# Mutations in a helical minibinder against an ORF6N domain-containing protein

The starting design was a 65-residue, three-helix minibinder set against a mostly helical surface of its target, an ORF6N domain-containing protein from Enterobacteriaceae. All structures and binding outcomes described here were computed, not measured.

Target sequence: MATQISVESLSPITYNHIPVITTELLARLYGTETNNIKVNYTRNAGRFVCGKHYFKLEGGELREFKNKVTHSNLVAPRAKHLILWTERGAARHAKMLETDQAWEVFEKLEDCYFSPGKAEQHPQIQQQFTDEEIILLCYMQVQMENAQDICKRLYPILKELNSSYTSKLYNIAFETFYTVTKNRDVLLREATRLDQASALFEREKPMLKSLRARQFEF

Starting design: LSFLFFFDDGLEYFRRLLKEDGGKDLRDMFDRLLKNLENYSEDAQSVIKLYYEFYKIAKYDVDNE

Backbone model:
């Protein structure tokens, strides 16, 4: 299951003074499984160039890298090999996944992660939703998606009947679809900030799981 | 089938919030969100604006049942 993480909150790691990202974090950000990134690399190895799209660390180089990074869960202690993706490598994976989420996330990575100065900027404090606001907005998102599903099913029937409601249904079902889909992604990103130890999260986990499942449906 | 999908638990929760205490919790939430709208990211502003329009429609319907 992929967990959404805000790109803007990430502190970039570097290798040879180049911003890099691990396979696990890249998969989480792109909304896919780690194995899918690995399979993309393996099946398309000729499209990835060592030193340009990735670095592969092992042995002494891996041990040195582990010693230089702050302790983080980004590098597994038992790993014998580590692939670090550059900006160009992350772009290749986004292109191969061909999902709107991967492209949108890469654009943010390009701005916030692979541009070292931008990741350290302290913009004006931006207001964030509280946990209760996130949950309530997620419930409203579920209702909007249900309404769209119903309108999609009714539209062809009312169009056949020349109903005066046909243009309203078309607008709800199709013209707002992009905004509602984008808002789902925004809310699921906000939901990654929920306190997972809280009673609120445990109570609302089934609804959040349902909403997250729709993110990966076409 | 589609009408059964329309009556899930999430719809009942949302309708209850619109009715309890005259919808105070939802009204207060949107008042706060809108007062601070420009302080949210562009993506968050899109969420707030769309769901405020939805809230207004749903509130009107509940008040006139």
């Amino acid at each position: 299951m992929a967990t959404q993480i805000s790109v803007e909150s990430l502190s970039p790691i570097t290798y040879n003074h180049i911003p890099v990202i691990t396979t696990e974090l890249l998969a989480r950000l792109y909304g896919t499984e780690t194995n899918n990134i690995k399979v993309n690399y393996t099946r398309n190895a000729g499209r990835f160039v060592c030193g340009k799209h990735y670095f592969k660390l092992e042995g002494g180089e891996l041990r040195e890298f582990k010693n230089k990074v702050t302790h983080s869960n980004l590098v597994a202690p038992r790993a014998k090999h580590l692939i670090l993706w550059t900006e160009r490598g992350a772009a290749r994976h986004a292109k191969m996944l061909e999902t709107d989420q991967a492209w949108e996330v890469f654009e943010k990575l390009e701005d916030c992660y692979f541009s070292p100065g931008k990741a350290e900027q302290h913009p004006q404090i931006q207001q964030q939703f509280t946990d209760e606001e996130i949950i309530l907005l997620c419930y409203m998102q579920v209702q909007m998606e249900n309404a769209q599903d119903i309108c999609k099913r009714l539209y062809p029937i009312l169009k056949e009947l020349n109903s005066s409601y046909t243009s309203k249904l078309y607008n709800i079902a199709f013209e707002t679809f992009y905004t509602v889909t984008k808002n789902r992604d925004v809310l699921l990103r906000e939901a990654t900030r929920l306190d997972q130890a809280s009673a609120l999260f445990e109570r609302e986990k089934p609804m959040l799981k349902s909403l997250r499942a729709r993110q990966f449906e076409f | 089938l589609s009408f059964l999908f329309f009556f899930d638990d999430g719809l009942e929760y949302f309708r209850r919030l619109l009715k309890e205490d005259g919808g105070k919790d939802l009204r207060d939430m949107f008042d706060r969100l809108l007062k601070n709208l420009e302080n949210y990211s562009e993506d968050a502003q899109s969420v707030i604006k769309l769901y405020y329009e939805f809230y207004k429609i749903a509130k009107y319907d509940v008040d006139n049942e």

The binder's Phe14, Phe30, Tyr51 and Phe54 converged on target Met140, while its Leu33, Tyr40, Ala44 and Ile48 gathered around Phe129 in a target loop. Salt bridges joined binder Arg32 to target Glu133, and binder Asp43 to target Lys182 and Arg189. Each variant was made from, and compared with, the running best, initially this design.

## N39S

N39S, in helix 2, was predicted to be tolerated, and the running best stood. Asparagine and serine both hydrogen-bonded to target Gln127 backbone to backbone, which probably explains why the side chain mattered little.

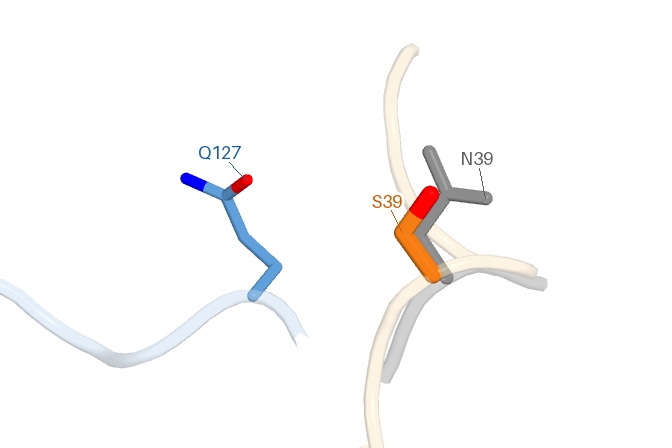
N39S beside target Gln127, with the old side chain in gray, the new one in orange and the target in blue. The close-ups each come from a single predicted structure, whose polar contacts are dashed; the text goes by what most predictions agree on, which may be fewer bonds.

## L11F+S46K

Predicted binding was about the same with L11F+S46K, and the pair was not kept. In helix 1, Leu11 had packed against target Gln143, which phenylalanine only grazed. In helix 3, lysine lost Ser46's hydrogen bond to target Asn183. New packing elsewhere, including binder Phe14 on target Gln143, may have compensated.

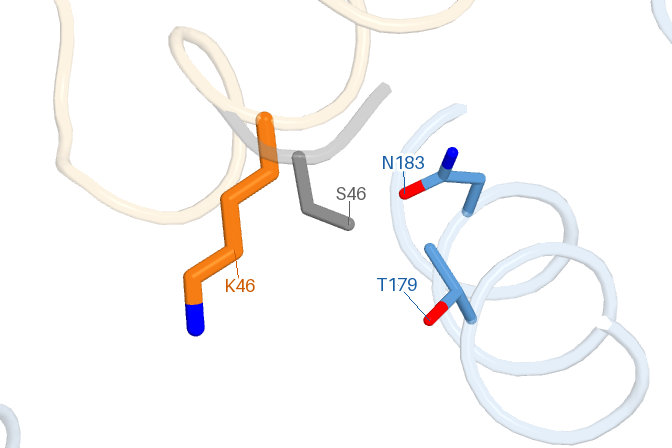
S46K with target Thr179 and Asn183.

## D43E

D43E made no appreciable difference to predicted binding and was set aside. The longer acid in helix 3 still lay against target Val186 and paired with target Arg189. It lost the salt bridge to target Lys182, which therefore appeared dispensable.

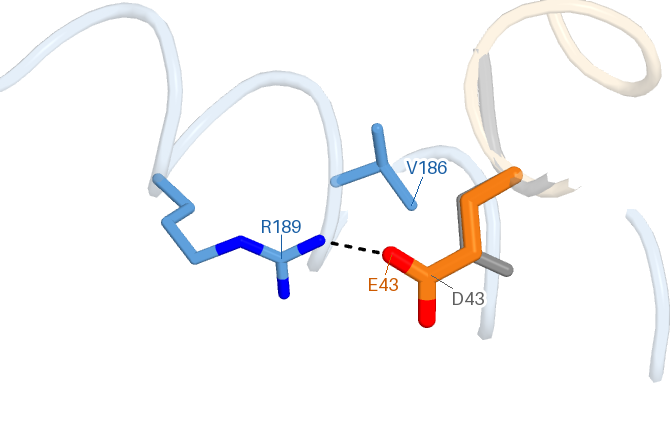
D43E with target Val186 and Arg189, the old binder laid onto the new pose.

## Y13L+D43N

Y13L+D43N was predicted to be tolerated but did not displace the running best. Leucine gave up Tyr13's helix 1 contacts with target Leu136 and Tyr139. Neutral Asn43 stayed against target Val186 and traded the salt bridges for a hydrogen bond to target Lys182. The pose shifted, and binder Leu11 left target Gln143. The contacts do not explain why these losses cost so little.

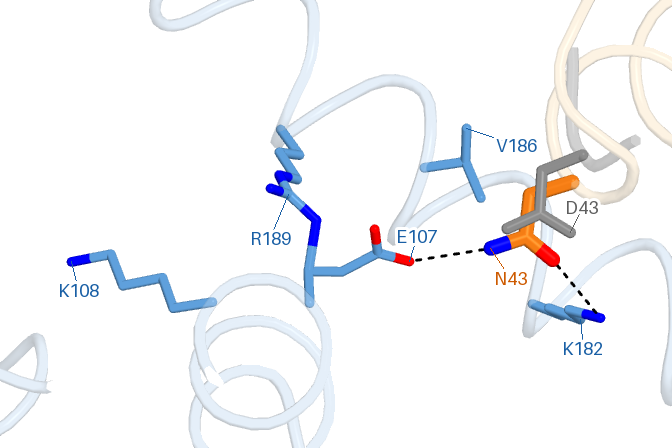
D43N with target Lys182, Val186 and Arg189.

## V47I

With V47I, predicted binding held level, so valine stayed. In helix 3, Val47 had touched target Leu137, Asn183, Val186 and Leu187, and isoleucine kept all but Leu137. Binder Leu50 and Tyr51 gained packing, while binder Ser46 lost its hydrogen bond. The site apparently had room for a slightly larger aliphatic group.

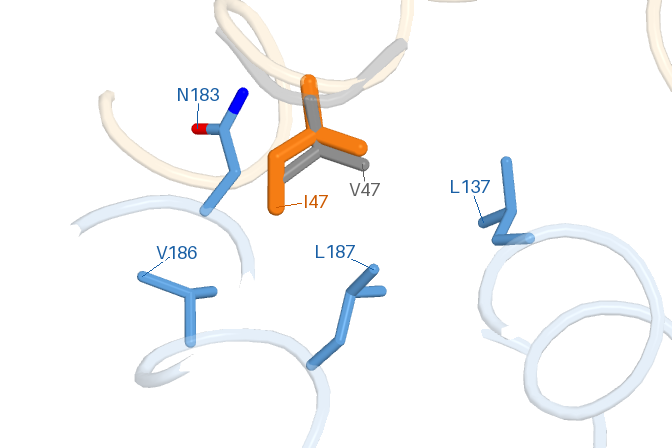
V47I with target Leu137, Asn183, Val186 and Leu187, the old binder laid onto the new pose.

## V47H

V47H was predicted to be severely damaging and was rejected. The binder could not be placed reliably, leaving its new contacts unknown. Histidine's polar ring probably suited neither the shape nor the largely hydrophobic lining of a site that accepted valine and isoleucine.

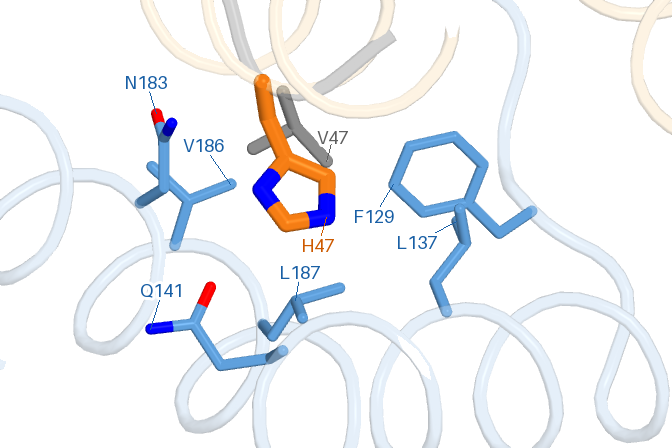
V47H amid target Phe129, Leu137, Asn183, Val186 and Leu187.

## I48W+Y51R

Predicted binding was far weaker for I48W+Y51R, which was discarded. In helix 3, Ile48 had rested on target Phe129, and Tyr51 on target Leu137, Met140, Gln141 and Met144. The variant yielded no dependable pose. Tryptophan may have crowded the loop, or arginine may have buried a charge among nonpolar groups, but their effects were not separated.

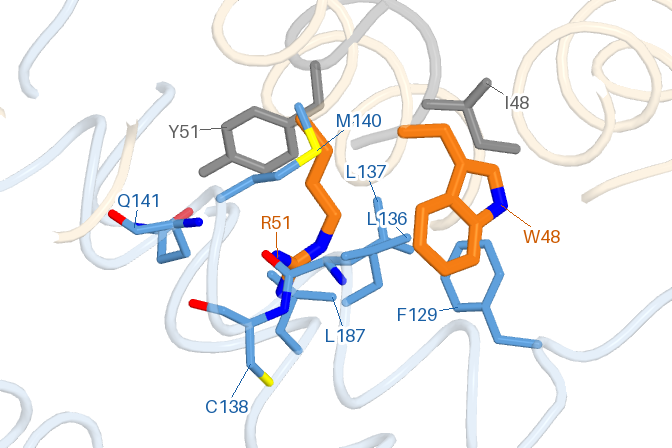
I48W+Y51R laid onto the earlier design's pose, near target Phe129, Leu137, Met140 and Gln141.

## L11Y+L50T

L11Y+L50T was predicted to be advantageous and became the running best. Leu50 in helix 3 had only brushed target Thr179, Val180 and Asn183, whereas threonine hydrogen-bonded to that asparagine. Binder Tyr11 made less contact with target Gln143 than leucine had. Pairing a small hydroxyl side chain with an amide is a plausible source of the gain, although neither mutation was tested alone.

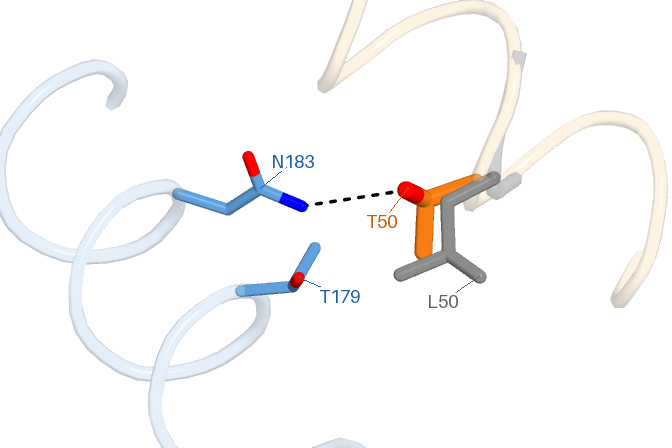
L50T with target Thr179 and Asn183, the old binder laid onto the new pose.

## Y40Q

Y40Q weakened predicted binding and was dropped. Tyr40, in a binder loop, had lain along target Gln127, Gln128 and Phe129, where glutamine found no lasting contact. Among other rearrangements, binder Arg32 gained a hydrogen bond to the target's Gln128 backbone, but binder Asn39 lost its bond to target Gln127. The broad ring probably helped hold the target loop against the binder.

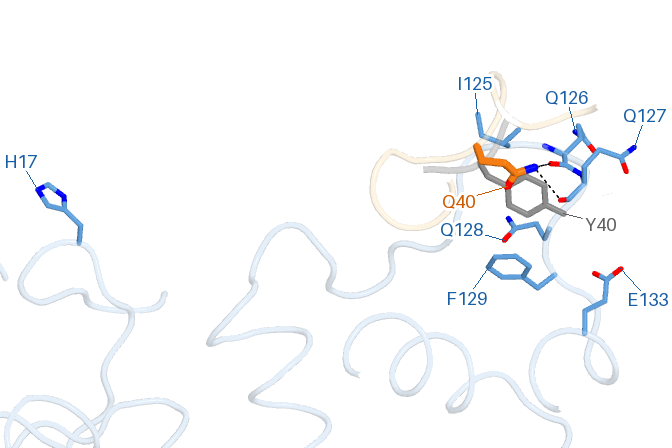
Y40Q beside target Gln127, Gln128 and Phe129.

## F3P

The prediction for F3P was essentially unchanged, and phenylalanine was retained. Neither residue made steady contact with the target from this position in the binder's N-terminal loop, consistent with a peripheral role.

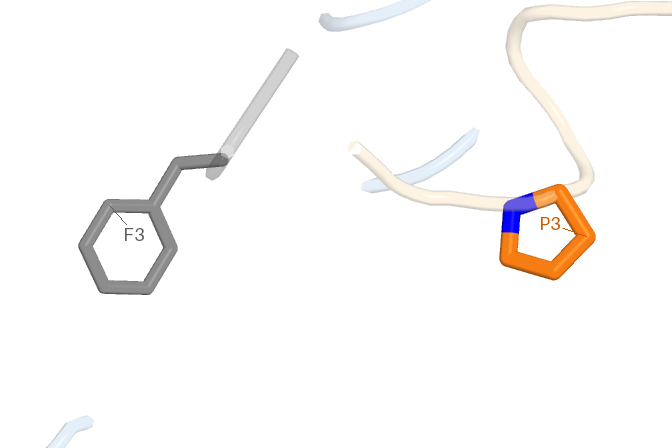
F3P, the old binder laid onto the new pose, with no target residue close enough to draw.

## F14Y+I48Q

F14Y+I48Q was predicted to be highly damaging and was not carried forward. Binder Phe14 had packed against target Met140, and binder Ile48 against target Phe129, but the variant's placement was too uncertain to assign contacts. Both mutations brought polar groups to hydrophobic contacts, so either or both could have been responsible.

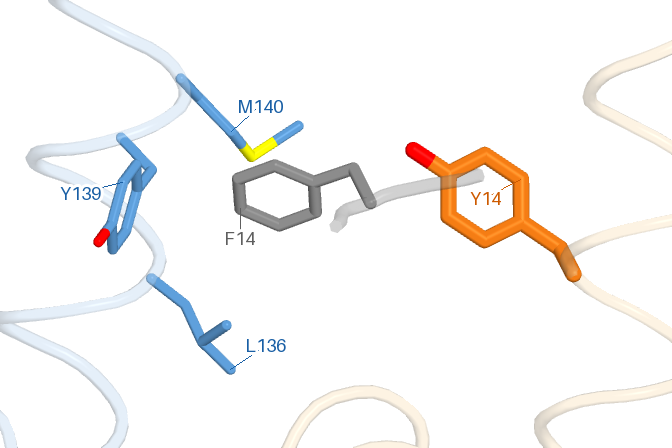
F14Y laid onto the earlier design's pose, near target Leu136, Tyr139 and Met140.

## Y11F+E38D+Y51F

Predicted binding was stronger with Y11F+E38D+Y51F, and all three mutations entered the running best. Binder Phe11 settled against target Gln143, which tyrosine had only skimmed. Position 38 in helix 2 had no stable target contact with either acid.

Binder Phe51 lost tyrosine's hydrogen bond to target Gln141, but kept its packing and also reached target Asn183 and Leu187. Removing the hydroxyl may have let the ring sit more comfortably. Binder Phe14 and Met29 gained contacts too, while binder Val47 left target Leu137, and no single mutation could be credited.

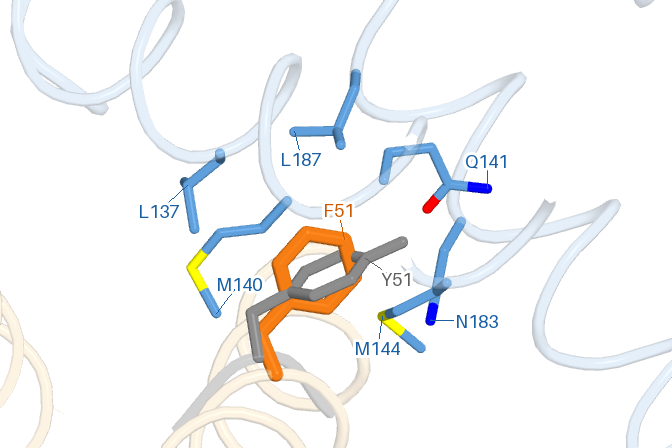
Y51F among target Leu137, Met140, Gln141, Met144, Asn183 and Leu187.

## F7L

F7L was predicted to be tolerated, without a gain that warranted keeping it. Neither side chain engaged the target steadily from the binder's N-terminal loop, suggesting that the ring contributed little.

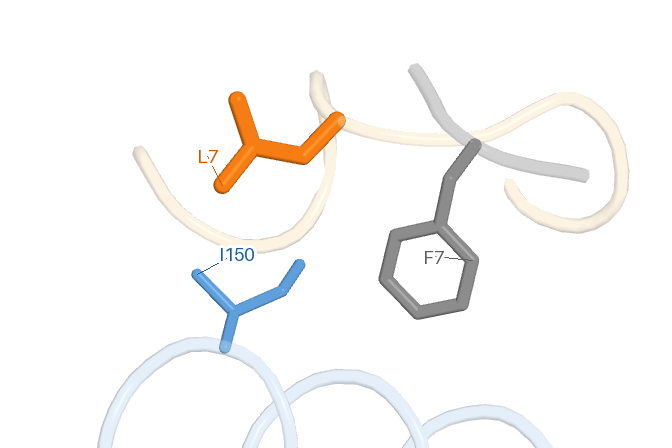
F7L near target Ile150, the old binder laid onto the new pose.

## F7S+Q45T+I48Y

F7S+Q45T+I48Y gave much weaker predicted binding and was rejected. No trustworthy pose emerged. Binder Phe7 and Gln45 had lacked steady target contacts, making the loss of Ile48's fit against target Phe129 the likeliest cause. Tryptophan, glutamine and tyrosine at position 48 all accompanied large predicted losses, though always alongside other mutations.

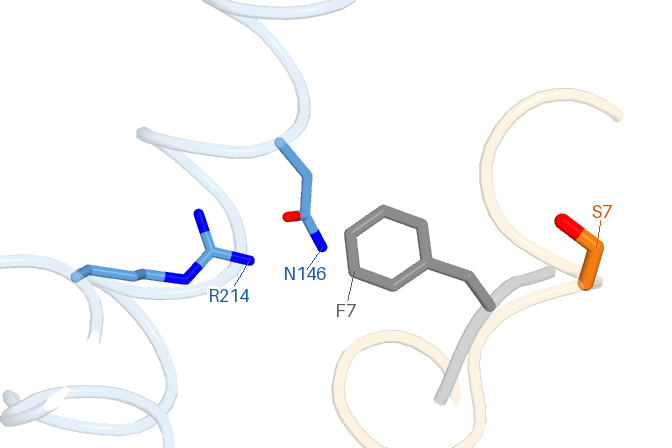
F7S laid onto the earlier design's pose, near target Asn146 and Arg214.

## F14K+Y40Q

F14K+Y40Q was predicted to be damaging, leaving the running best in place. Lysine lost binder Phe14's contacts with target Met140 and Gln143, and binder Gln40 only grazed the loop that tyrosine had covered. The pose shifted, making new contacts through binder Phe7, Tyr13 and Arg16 but breaking the backbone bond of binder Asn39. Because Y40Q was unfavorable alone, lysine's share of the loss remained unclear.

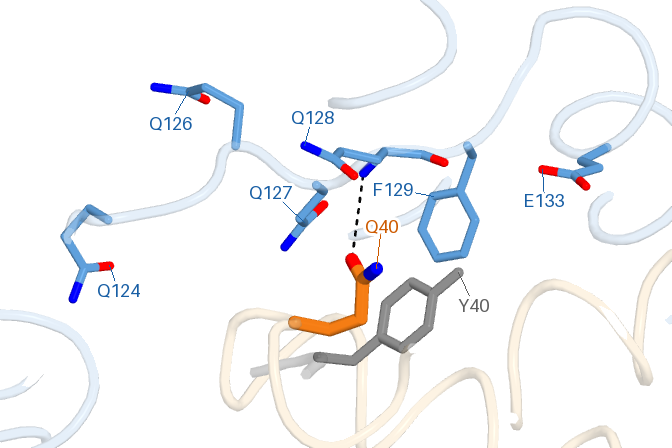
Y40Q with target Gln126, Gln127, Gln128 and Phe129.

## G10F+F51Y

Predicted binding weakened with G10F+F51Y, and neither mutation was kept. Gly10 in helix 1 had scarcely touched the target, whereas phenylalanine reached target Tyr139, Pro206, Met207 and Ser210. Binder Tyr51 recovered the hydrogen bond to target Gln141 but lost packing against target Leu137 and Leu187. The restored hydroxyl, the added bulk in helix 1, or both may have outweighed the new contacts.

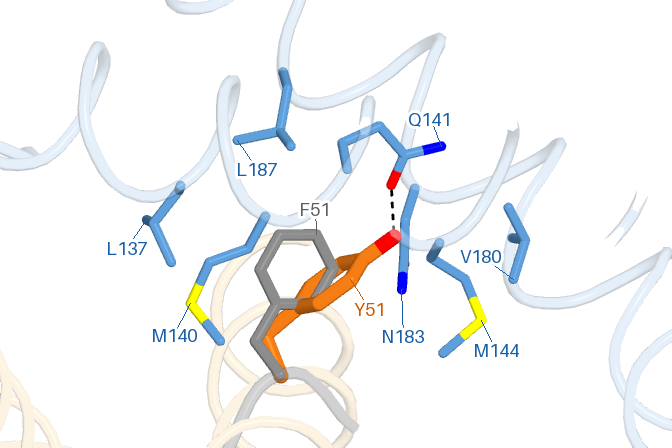
F51Y among target Leu137, Met140, Gln141, Met144, Asn183 and Leu187.

## L4F

L4F was neutral in the prediction and was not adopted. In the binder's N-terminal loop, phenylalanine lost Leu4's contact with target Ile150, while binder Phe7 gained one with target Ala147. The loop seemed able to exchange one hydrophobic contact for another.

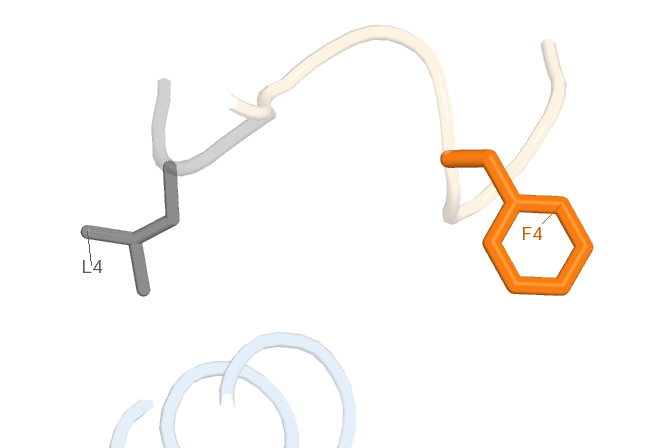
L4F, the old binder laid onto the new pose, with no target residue near enough to show.

## F51H

F51H was predicted to be advantageous and became the running best. Histidine kept phenylalanine's packing against target Leu137, Met140, Gln141 and Met144, gave up target Asn183 and Leu187, and hydrogen-bonded to the backbone of target Leu137. Binder Leu26 regained contact with target Leu136, and the bond between binder Thr50 and target Asn183 reappeared. The compact ring probably supplied a hydrogen bond while fitting more easily than the longer tyrosine.

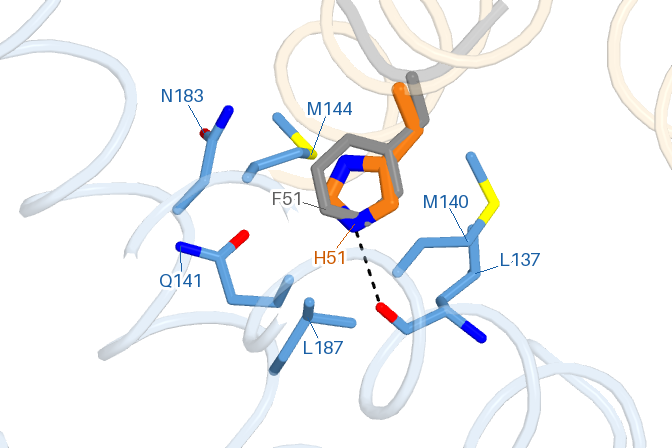
F51H among target Leu137, Met140, Gln141, Met144, Asn183 and Leu187.

## L11F+E38D+L50T+Y51H

The best design overall differed from the start by L11F+E38D+L50T+Y51H. Its predicted binding was far stronger, and its interface was modelled with confidence.

Final design: LSFLFFFDDGFEYFRRLLKEDGGKDLRDMFDRLLKNLDNYSEDAQSVIKTHYEFYKIAKYDVDNE

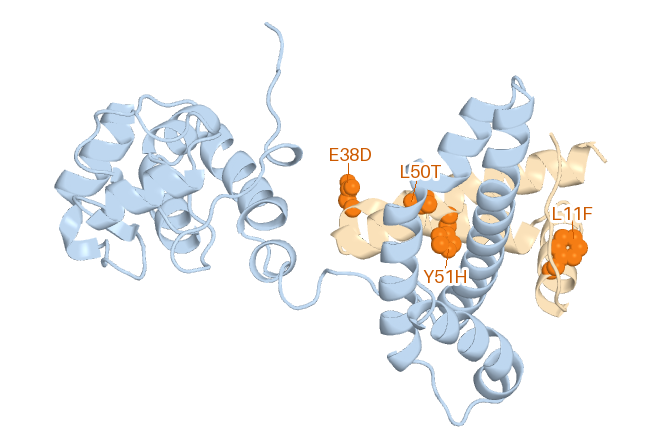
The final complex, with the target pale blue, the binder pale orange and side chains that differ from the start as orange spheres.

The predictions favored hydrophobic cover for target Met140, supplied by binder Phe14, Phe30 and Phe54, and for target Phe129, supplied by binder Leu33, Tyr40, Ala44 and Ile48. In binder helix 3, they favored valine or isoleucine at 47 and a compact ring at 51, preferably the hydrogen-bonding histidine. Threonine at 50, facing target Asn183, probably helped too. The salt bridges of binder Arg32 and Asp43 persisted, although the charge at 43 appeared dispensable, and binder positions 3, 4, 7 and 39 accepted substitutions.

The predictions argued against histidine at binder position 47 and glutamine in place of the aromatic ring at 40. Less directly, from combined mutations, they disfavored bulky or polar residues at 48, polar or charged groups at 14, and arginine at 51.